The target is the HTH-type transcriptional regulator YdeP from Bacteroidota.

Target sequence: MRKETSTNSLNENTLSDVCATAYALTILGGRWKPTILHILLNGKQRFSELRKLMPLVSERMLSQQLKELEKDGLIKREVYAEVPPRVEYSLTEDGLELQPMLQCISRWGAWHKRKYTGKEMAEGACVVQ

Starting minibinder: SSIQDQILNALDYLVTELFDIDDLSDDEEEAYEVVQQVRKFVENNDGDDEKELKIIKKRLKKLVKKKSLKKEQKKKIRLIIKLLSQ

Backbone model:
Amino acid sequence: MRKETSTNSLNENTLSDVCATAYALTILGGRWKPTILHILLNGKQRFSELRKLMPLVSERMLSQQLKELEKDGLIKREVYAEVPPRVEYSLTEDGLELQPMLQCISRWGAWHKRKYTGKEMAEGACVVQ
Amino acid sequence: SSIQDQILNALDYLVTELFDIDDLSDDEEEAYEVVQQVRKFVENNDGDDEKELKIIKKRLKKLVKKKSLKKEQKKKIRLIIKLLSQ
Repeated sequence: MRKETSTNSLNENTLSDVCATAYALTILGGRWKPTILHILLNGKQRFSELRKLMPLVSERMLSQQLKELEKDGLIKREVYAEVPPRVEYSLTEDGLELQPMLQCISRWGAWHKRKYTGKEMAEGACVVQ
Repeated sequence: SSIQDQILNALDYLVTELFDIDDLSDDEEEAYEVVQQVRKFVENNDGDDEKELKIIKKRLKKLVKKKSLKKEQKKKIRLIIKLLSQ
């Protein structure tokens, strides 16, 4: 299903058709998706591990975000036949191509916070690499 | 793996594989909240709070009785109850 509003009936002239940045944000937008992707740069994660690293996100919201990222081809889900089964998420090859962008956003964020609050980023889930 | 890891795997599987996030019943939405409570208990209290454990198990047992949950969902919830009783 397309994410259509009445304005999206003019698809050839939408901003996402003429601005690559706008298009990218339709895929990567929001607070949670870039954070999930950055965490996964450091390796595979179970759903429980993502929840621990992102304690403010609800179970439902994380589930929805992961489903959307998987649908967009940026992450993959693997189910291992253990008892009980283990489920892991990782970046796809397309997802791995985001690494320079995520690192750049993270460095800019750290710079902006330091400049305008005087505070350094605490150690956390998004380690700059 | 530890009992904690087994519980976490069961919770993960329930949420990621057994619910359709685009078509949740009210009971399934409640199940997401119960799962969050159980996960927090398992990760933060290490099973030491007997009062909270009893509350969690009671909530899970109520979910098992809900007609709108599917048999596979209930089976996984029963496993979680069993593991919490270890």

All structures, and all verdicts on whether a mutation helps, harms or preserves binding, are computed rather than measured.

## Round 1

The binder takes valine in place of Glu17, which salt-bridges target Arg77, and proline in place of Asp22, which salt-bridges target Lys67. The pair is predicted to leave the interaction about the same, so the starting design remains the incumbent. Both bridges disappear, perhaps offset by new backbone hydrogen bonds to target Ser63 and Lys67.

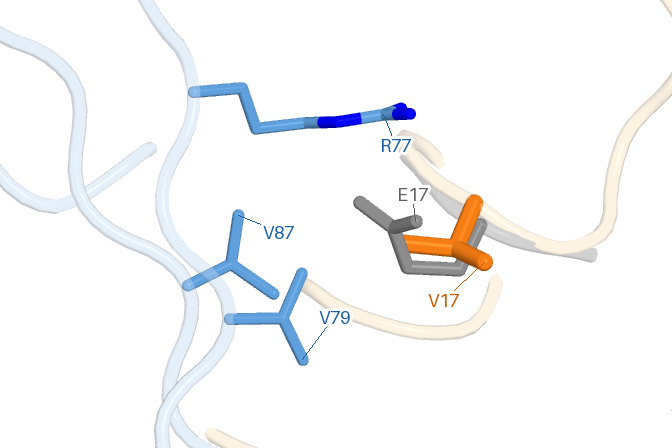
Valine (orange) in place of Glu17 (gray), with target Arg77, Val79 and Val87 (blue). Dashes in these pictures mark polar contacts in a single prediction; the text follows the consensus of the predictions, so the two can differ.

## Round 2

Phenylalanine goes in place of both Tyr32, which hydrogen-bonds to target Ser63, and Leu79, which grazes target Pro84. This binder is predicted to be tighter and becomes the incumbent. Phe32 gives up the hydrogen bond but still lies against target Glu59 and Arg60, while Phe79 settles onto Pro84. Better nonpolar packing is plausible, though neither mutation is isolated.

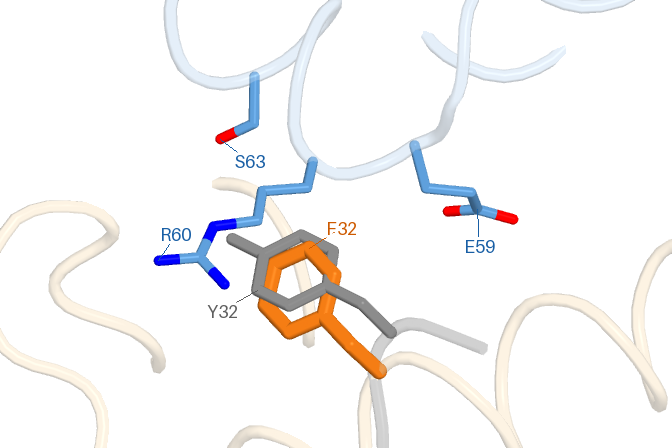
Phenylalanine in place of Tyr32, with target Glu59, Arg60 and Ser63.

## Round 3

Glutamate goes in place of Phe32, which rests on target Glu59 and Arg60. Predicted binding deteriorates sharply, and the incumbent stays. Glu32 gains a salt bridge to Arg60, which apparently cannot replace the ring's packing.

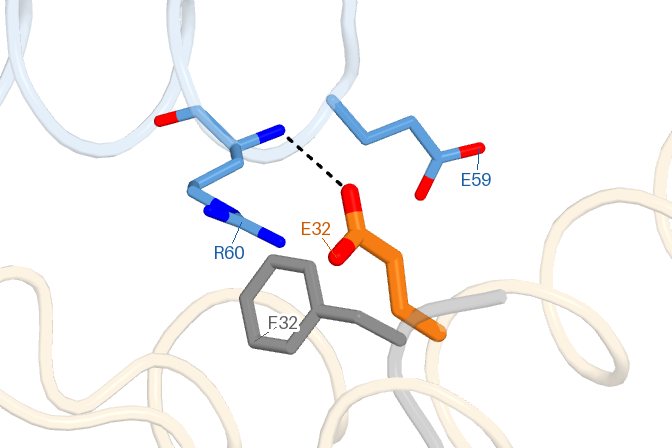
Glutamate in place of Phe32, with target Glu59 and Arg60.

## Round 4

The binder takes alanine in place of Glu29, which salt-bridges target Arg60, and tyrosine in place of Gln36, which touches target Glu59. Modelled engagement remains steady, and neither is kept. Tyr36 adds contact with target Arg51, so the lost bridge may be either dispensable or compensated.

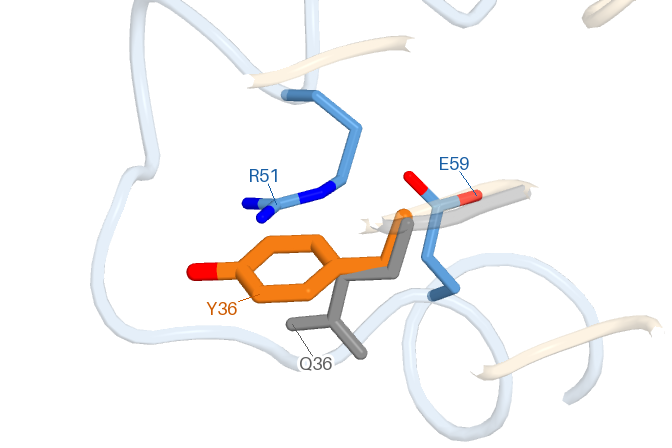
Tyrosine in place of Gln36, with target Arg51 and Glu59.

## Round 5

Threonine goes in place of Glu29, the partner of target Arg60, and tyrosine in place of Val35, which grazes target Glu59. The predicted hold is weaker than the incumbent's. The bridge goes, Tyr35 gains nothing, and binder Ile21 leaves target Arg60 and Ser63. Since round 4 tolerates losing that bridge, tyrosine's bulk may be responsible.

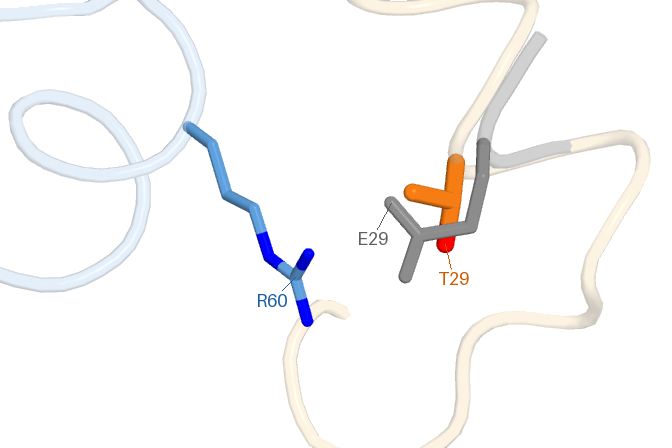
Threonine in place of Glu29, with target Arg60.

## Round 6

Phenylalanine goes in place of Asp22, a loop residue bonded to target Gln64 and Lys67. The mutation is predicted to weaken the interaction and is dropped. The ring touches both, but Lys67 loses its bridges to binder positions 20 and 22. Round 1 tolerates those losses, so they do not fully explain this result.

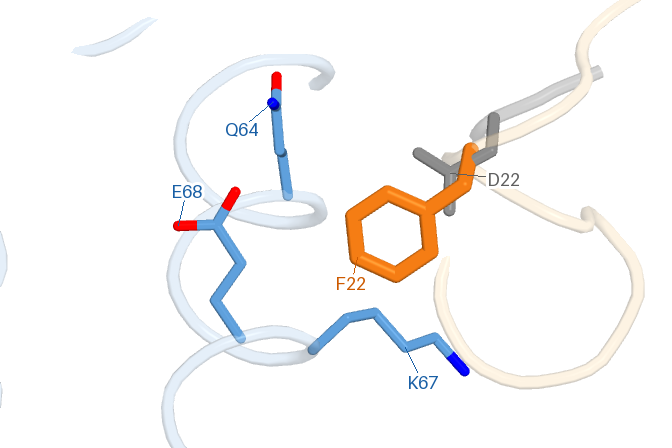
Phenylalanine in place of Asp22, with target Gln64, Lys67 and Glu68.

## Round 7

The binder's second helix takes glutamate in place of Gln36, which lies against target Glu59. The variant is computed to bind more tightly and becomes the incumbent. Glu36 keeps that contact and salt-bridges target Arg51. With size nearly unchanged, the complementary charge is the likely cause.

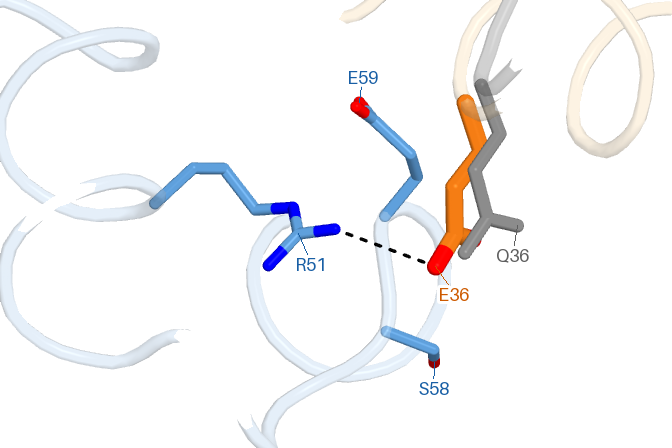
Glutamate in place of Gln36, with target Arg51, Ser58 and Glu59.

## Round 8

Leucine goes in place of both Ile3, outside the interface, and Glu17, which contacts target Arg77 and Val79. With them come valine in place of Leu24, on target Arg60, and methionine in place of Phe79, on target Pro84. Predicted binding deteriorates, and all are dropped. Leu17 finds no lasting partner and binder Thr16 leaves target Phe47 and Tyr89, suggesting that the first helix shifts.

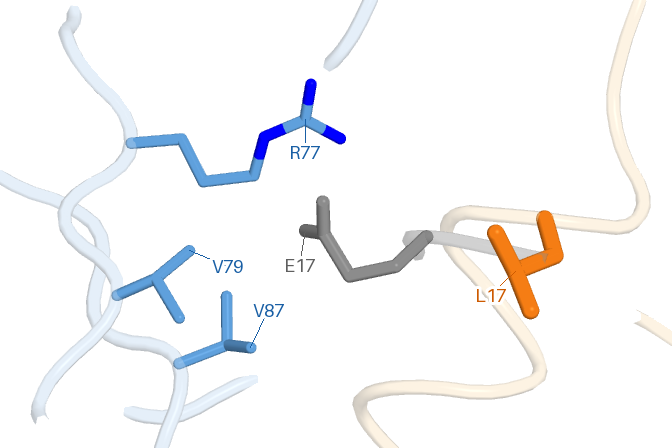
Leucine in place of Glu17, with target Arg77, Val79 and Val87.

## Round 9

Serine goes in place of Thr16, which sits against target Phe47 and Tyr89. Modelled engagement fades, so the incumbent stays. Ser16 makes a backbone hydrogen bond to target Arg77 but leaves both rings, probably for want of threonine's methyl group.

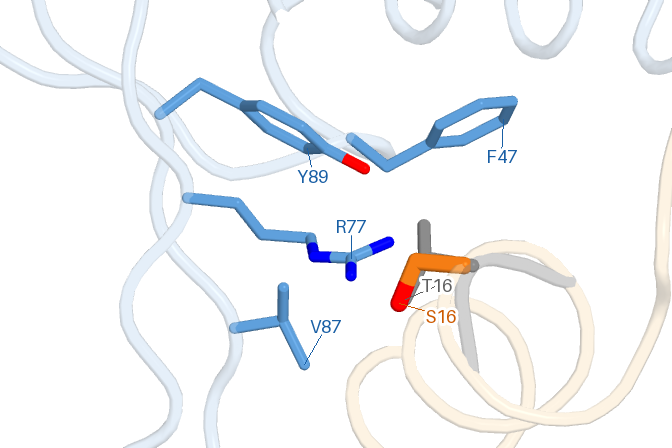
Serine in place of Thr16, with target Phe47, Arg77, Val87 and Tyr89.

## Round 10

Glutamate goes in place of Ile21, which spans target Arg60, Ser63, Gln64 and Lys67, and tyrosine in place of Glu29, which bridges to Arg60. The predicted hold is weaker, and neither is kept. Glu21 hydrogen-bonds to Ser63 and Tyr29 leans on Arg60, but binder Asp20 and Asp22 lose Lys67. Another acid between them may unsettle the loop.

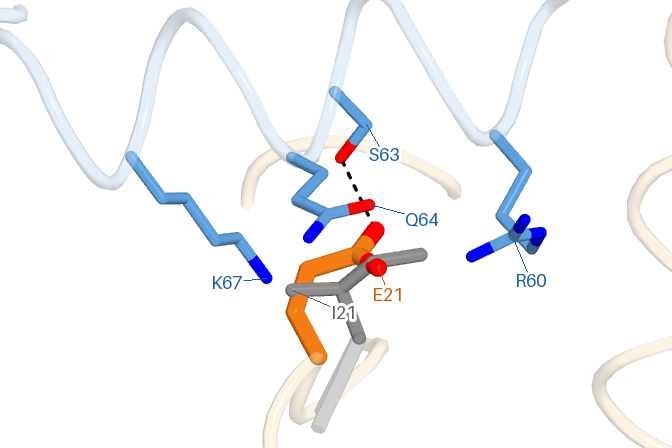
Glutamate in place of Ile21, with target Arg60, Ser63, Gln64 and Lys67.

## Round 11

The binder takes tyrosine in place of Leu8, which touches target Ser48, and isoleucine in place of Asp12, which hydrogen-bonds to that serine's backbone and side chain. The pair is predicted to weaken the interaction greatly and is dropped. No reliable bound structure emerges. Isoleucine's side chain cannot hydrogen-bond, a plausible cause, though tyrosine's bulk may contribute.

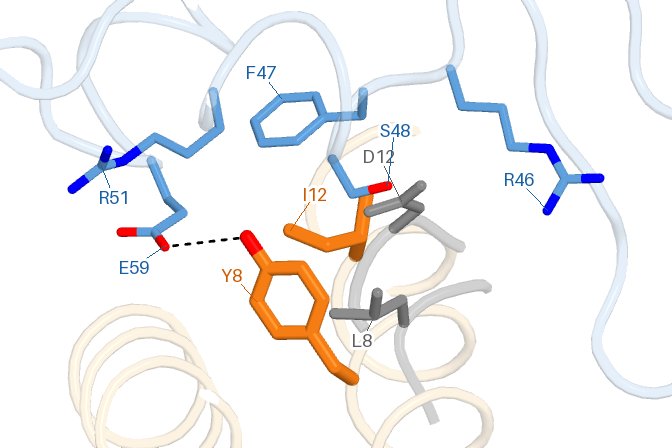
Isoleucine in place of Asp12 and tyrosine in place of Leu8, with target Arg46, Phe47 and Ser48.

## Round 12

Valine goes in place of Leu8, on target Ser48, and isoleucine in place of Val35, which barely reaches target Glu59. Predicted binding is on par with the incumbent, which stays. Val8 draws back from Ser48 while Ile35 meets Glu59, small changes that may cancel.

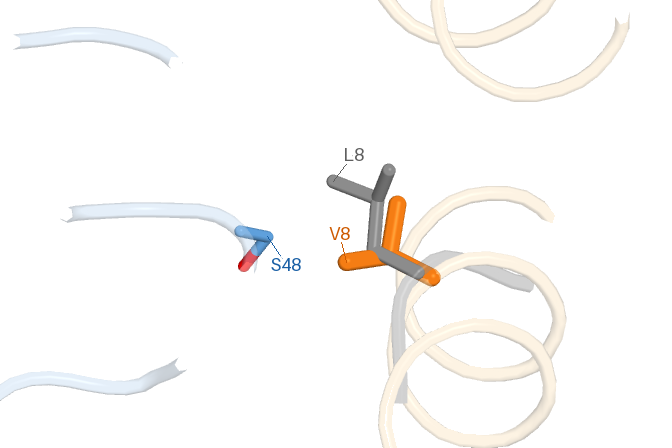
Valine in place of Leu8, with target Ser48.

## Round 13

Tryptophan goes in place of Glu17 and tyrosine in place of Glu36, the partners of target Arg77 and Arg51 respectively. Predicted binding deteriorates sharply, and both are dropped. The rings touch those arginines but cannot salt-bridge them. Losing both charge pairs probably matters, although round 1 tolerates losing the one at position 17.

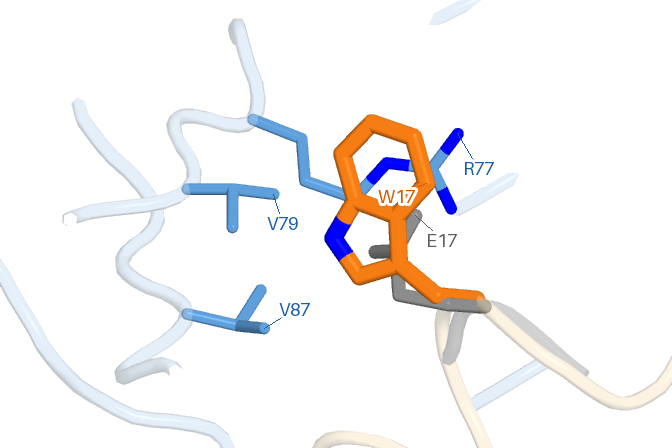
Tryptophan in place of Glu17, with target Arg77, Val79 and Val87.

## Round 14

The binder takes leucine in place of Glu17, serine in place of Asp20, glutamate in place of Asp22 and glutamine in place of Leu24. Glu17 pairs with target Arg77, both aspartates pair with target Lys67, and Leu24 touches target Arg60. Modelled engagement fades, leaving the incumbent in place. None of the new residues holds a contact, and binder Thr16 leaves target Phe47 and Tyr89, so the cost is probably shared.

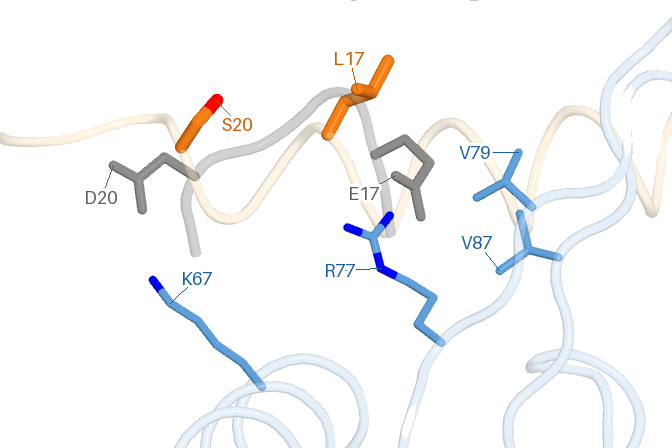
Leucine in place of Glu17 and serine in place of Asp20, with target Lys67, Arg77, Val79 and Val87.

## Round 15

Asparagine goes in place of Leu8 and valine in place of Asp12, both at target Ser48. Alongside come tyrosine in place of Asp20, paired with target Lys67, and methionine in place of Phe79, on target Pro84. The predicted hold is far weaker, and nothing is kept. The binder cannot be placed with confidence, which echoes round 11 and casts suspicion on positions 8 and 12.

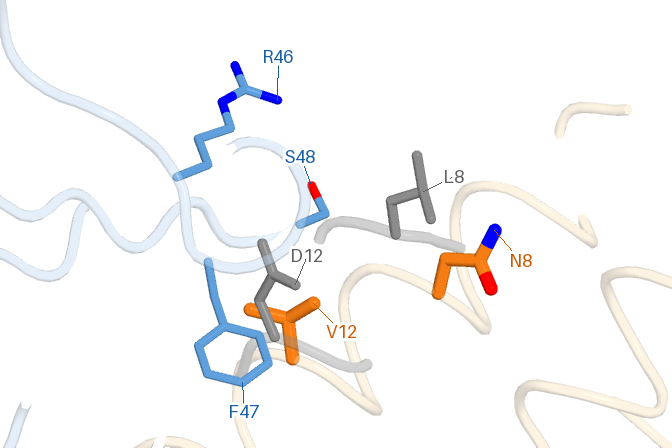
Valine in place of Asp12 and asparagine in place of Leu8, with target Arg46, Phe47 and Ser48.

## Round 16

Serine goes in place of Thr16, on target Phe47 and Tyr89, and methionine in place of Phe19, which has no lasting target contact. The pair is predicted to strengthen the interaction and is carried forward.

Met19 nestles among target Phe47, Ser63, Leu66, Lys67 and Tyr89. Target Arg77 trades binder Glu17 for Ser16 and Asp20. Serine alone is unfavorable in round 9, so methionine makes the difference, probably because its flexible chain covers the rings that serine vacates. Whether it needs serine is untested.

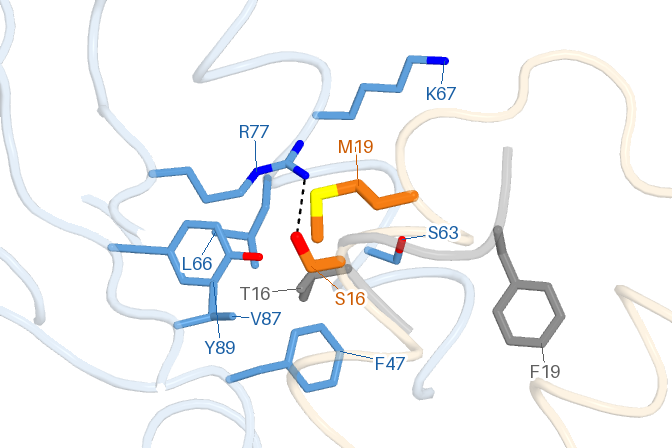
Serine in place of Thr16 and methionine in place of Phe19, with target Phe47, Leu66, Arg77 and Tyr89.

## Round 17

Isoleucine goes in place of Val35, which grazes target Glu59, and aspartate in place of Glu36, which bridges to target Arg51. With them come phenylalanine in place of Glu43, which brushes target Ser48, and lysine in place of binder Arg59, outside the interface. This binder is predicted to be tighter and becomes the incumbent.

Asp36 keeps the bridge, Ile35 and Lys59 add no contacts, and Phe43 lies across target Ser48, Arg51 and Lys52. Its ring packing along those long side chains is the likeliest gain, though it is not tested alone.

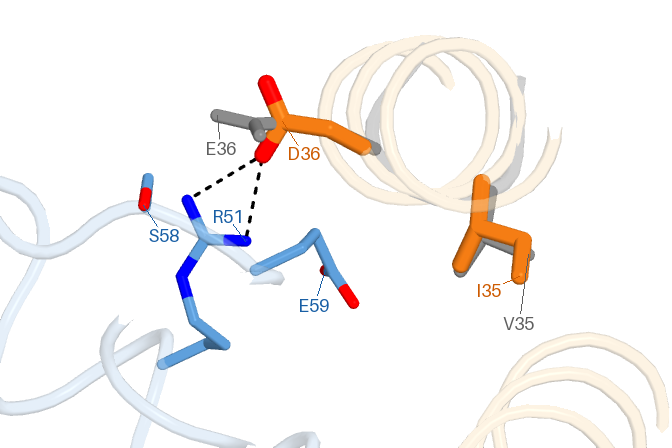
Aspartate in place of Glu36 and isoleucine in place of Val35, with target Arg51, Ser58 and Glu59.

## Round 18

Asparagine goes in place of Asp12, hydrogen-bonded to target Ser48, and serine in place of Asp20, now paired with target Arg77. Predicted binding deteriorates sharply, and both are dropped. Asn12 loses the target despite its similar shape, and Ser20 turns up at target Pro85. This suggests a displaced binder, for which either lost acid could be responsible.

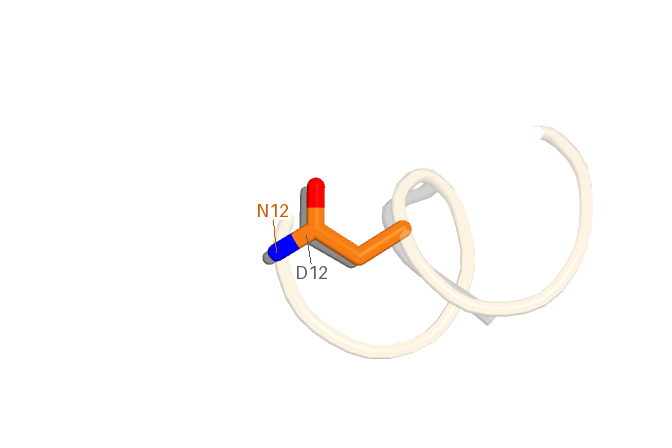
Asparagine in place of Asp12, with the old binder laid onto the new pose and no target residue near enough to draw.

## Round 19

Asparagine goes in place of Arg39, which touches target Phe47 and Arg51, hydrogen-bonds to target Ser48 and salt-bridges target Glu59. Modelled engagement fades, and the incumbent stays. Asn39 reaches only Ser48, and binder Leu8 and Asp12 lose packing too, suggesting that arginine's reach and charge steady this patch.

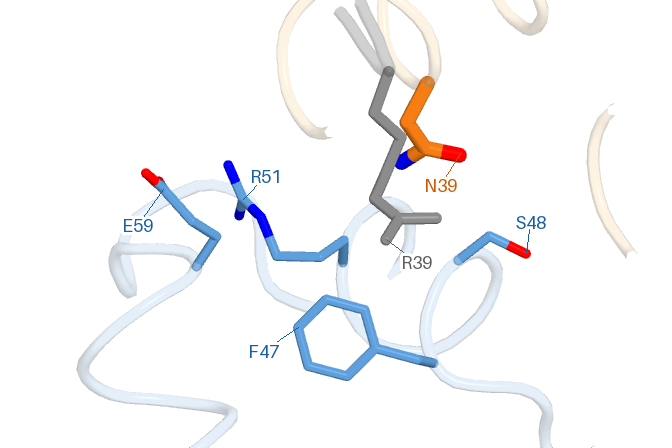
Asparagine in place of Arg39, with target Phe47, Ser48, Arg51 and Glu59.

## What the target wants

The best design comes from round 17 and is predicted to bind far better than the start.

Final sequence: SSIQDQILNALDYLVSELMDIDDLSDDEEEAFEVIDQVRKFVFNNDGDDEKELKIIKKKLKKLVKKKSLKKEQKKKIRFIIKLLSQ

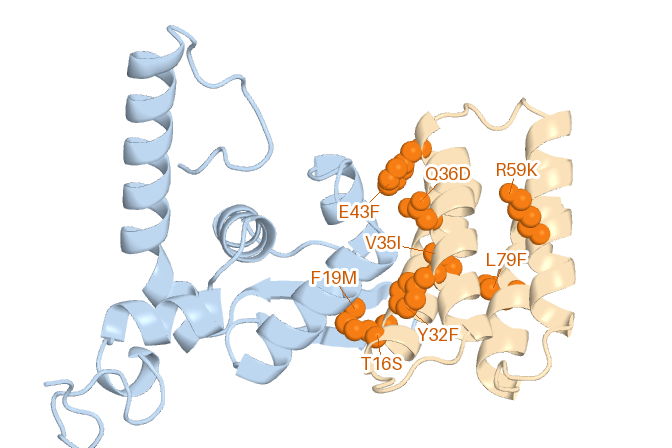
The final complex, with the target pale blue, the binder pale orange and side chains that differ from the start as orange spheres.

On the binder's first helix, the predictions favor aspartate at 12 to hydrogen-bond with target Ser48, and methionine at 19 to cover target Phe47, Leu66 and Tyr89. In that setting, serine at 16 and aspartate at 20 engage target Arg77.

On the second helix, they favor an aromatic ring at 32 against target Glu59 and Arg60, an acid at 36 for target Arg51, and arginine at 39 to span target Ser48 and Glu59. Phenylalanines at 43, by target Lys52, and at 79, on target Pro84, also appear useful, though each arrives with other mutations.

The predictions disfavor glutamate at 32, asparagine at 39, phenylalanine at 22, and serine at 16 without methionine at 19. Above all, they argue for leaving binder Asp12 alone: although it is never mutated by itself, every variant that replaces it is predicted to bind far worse.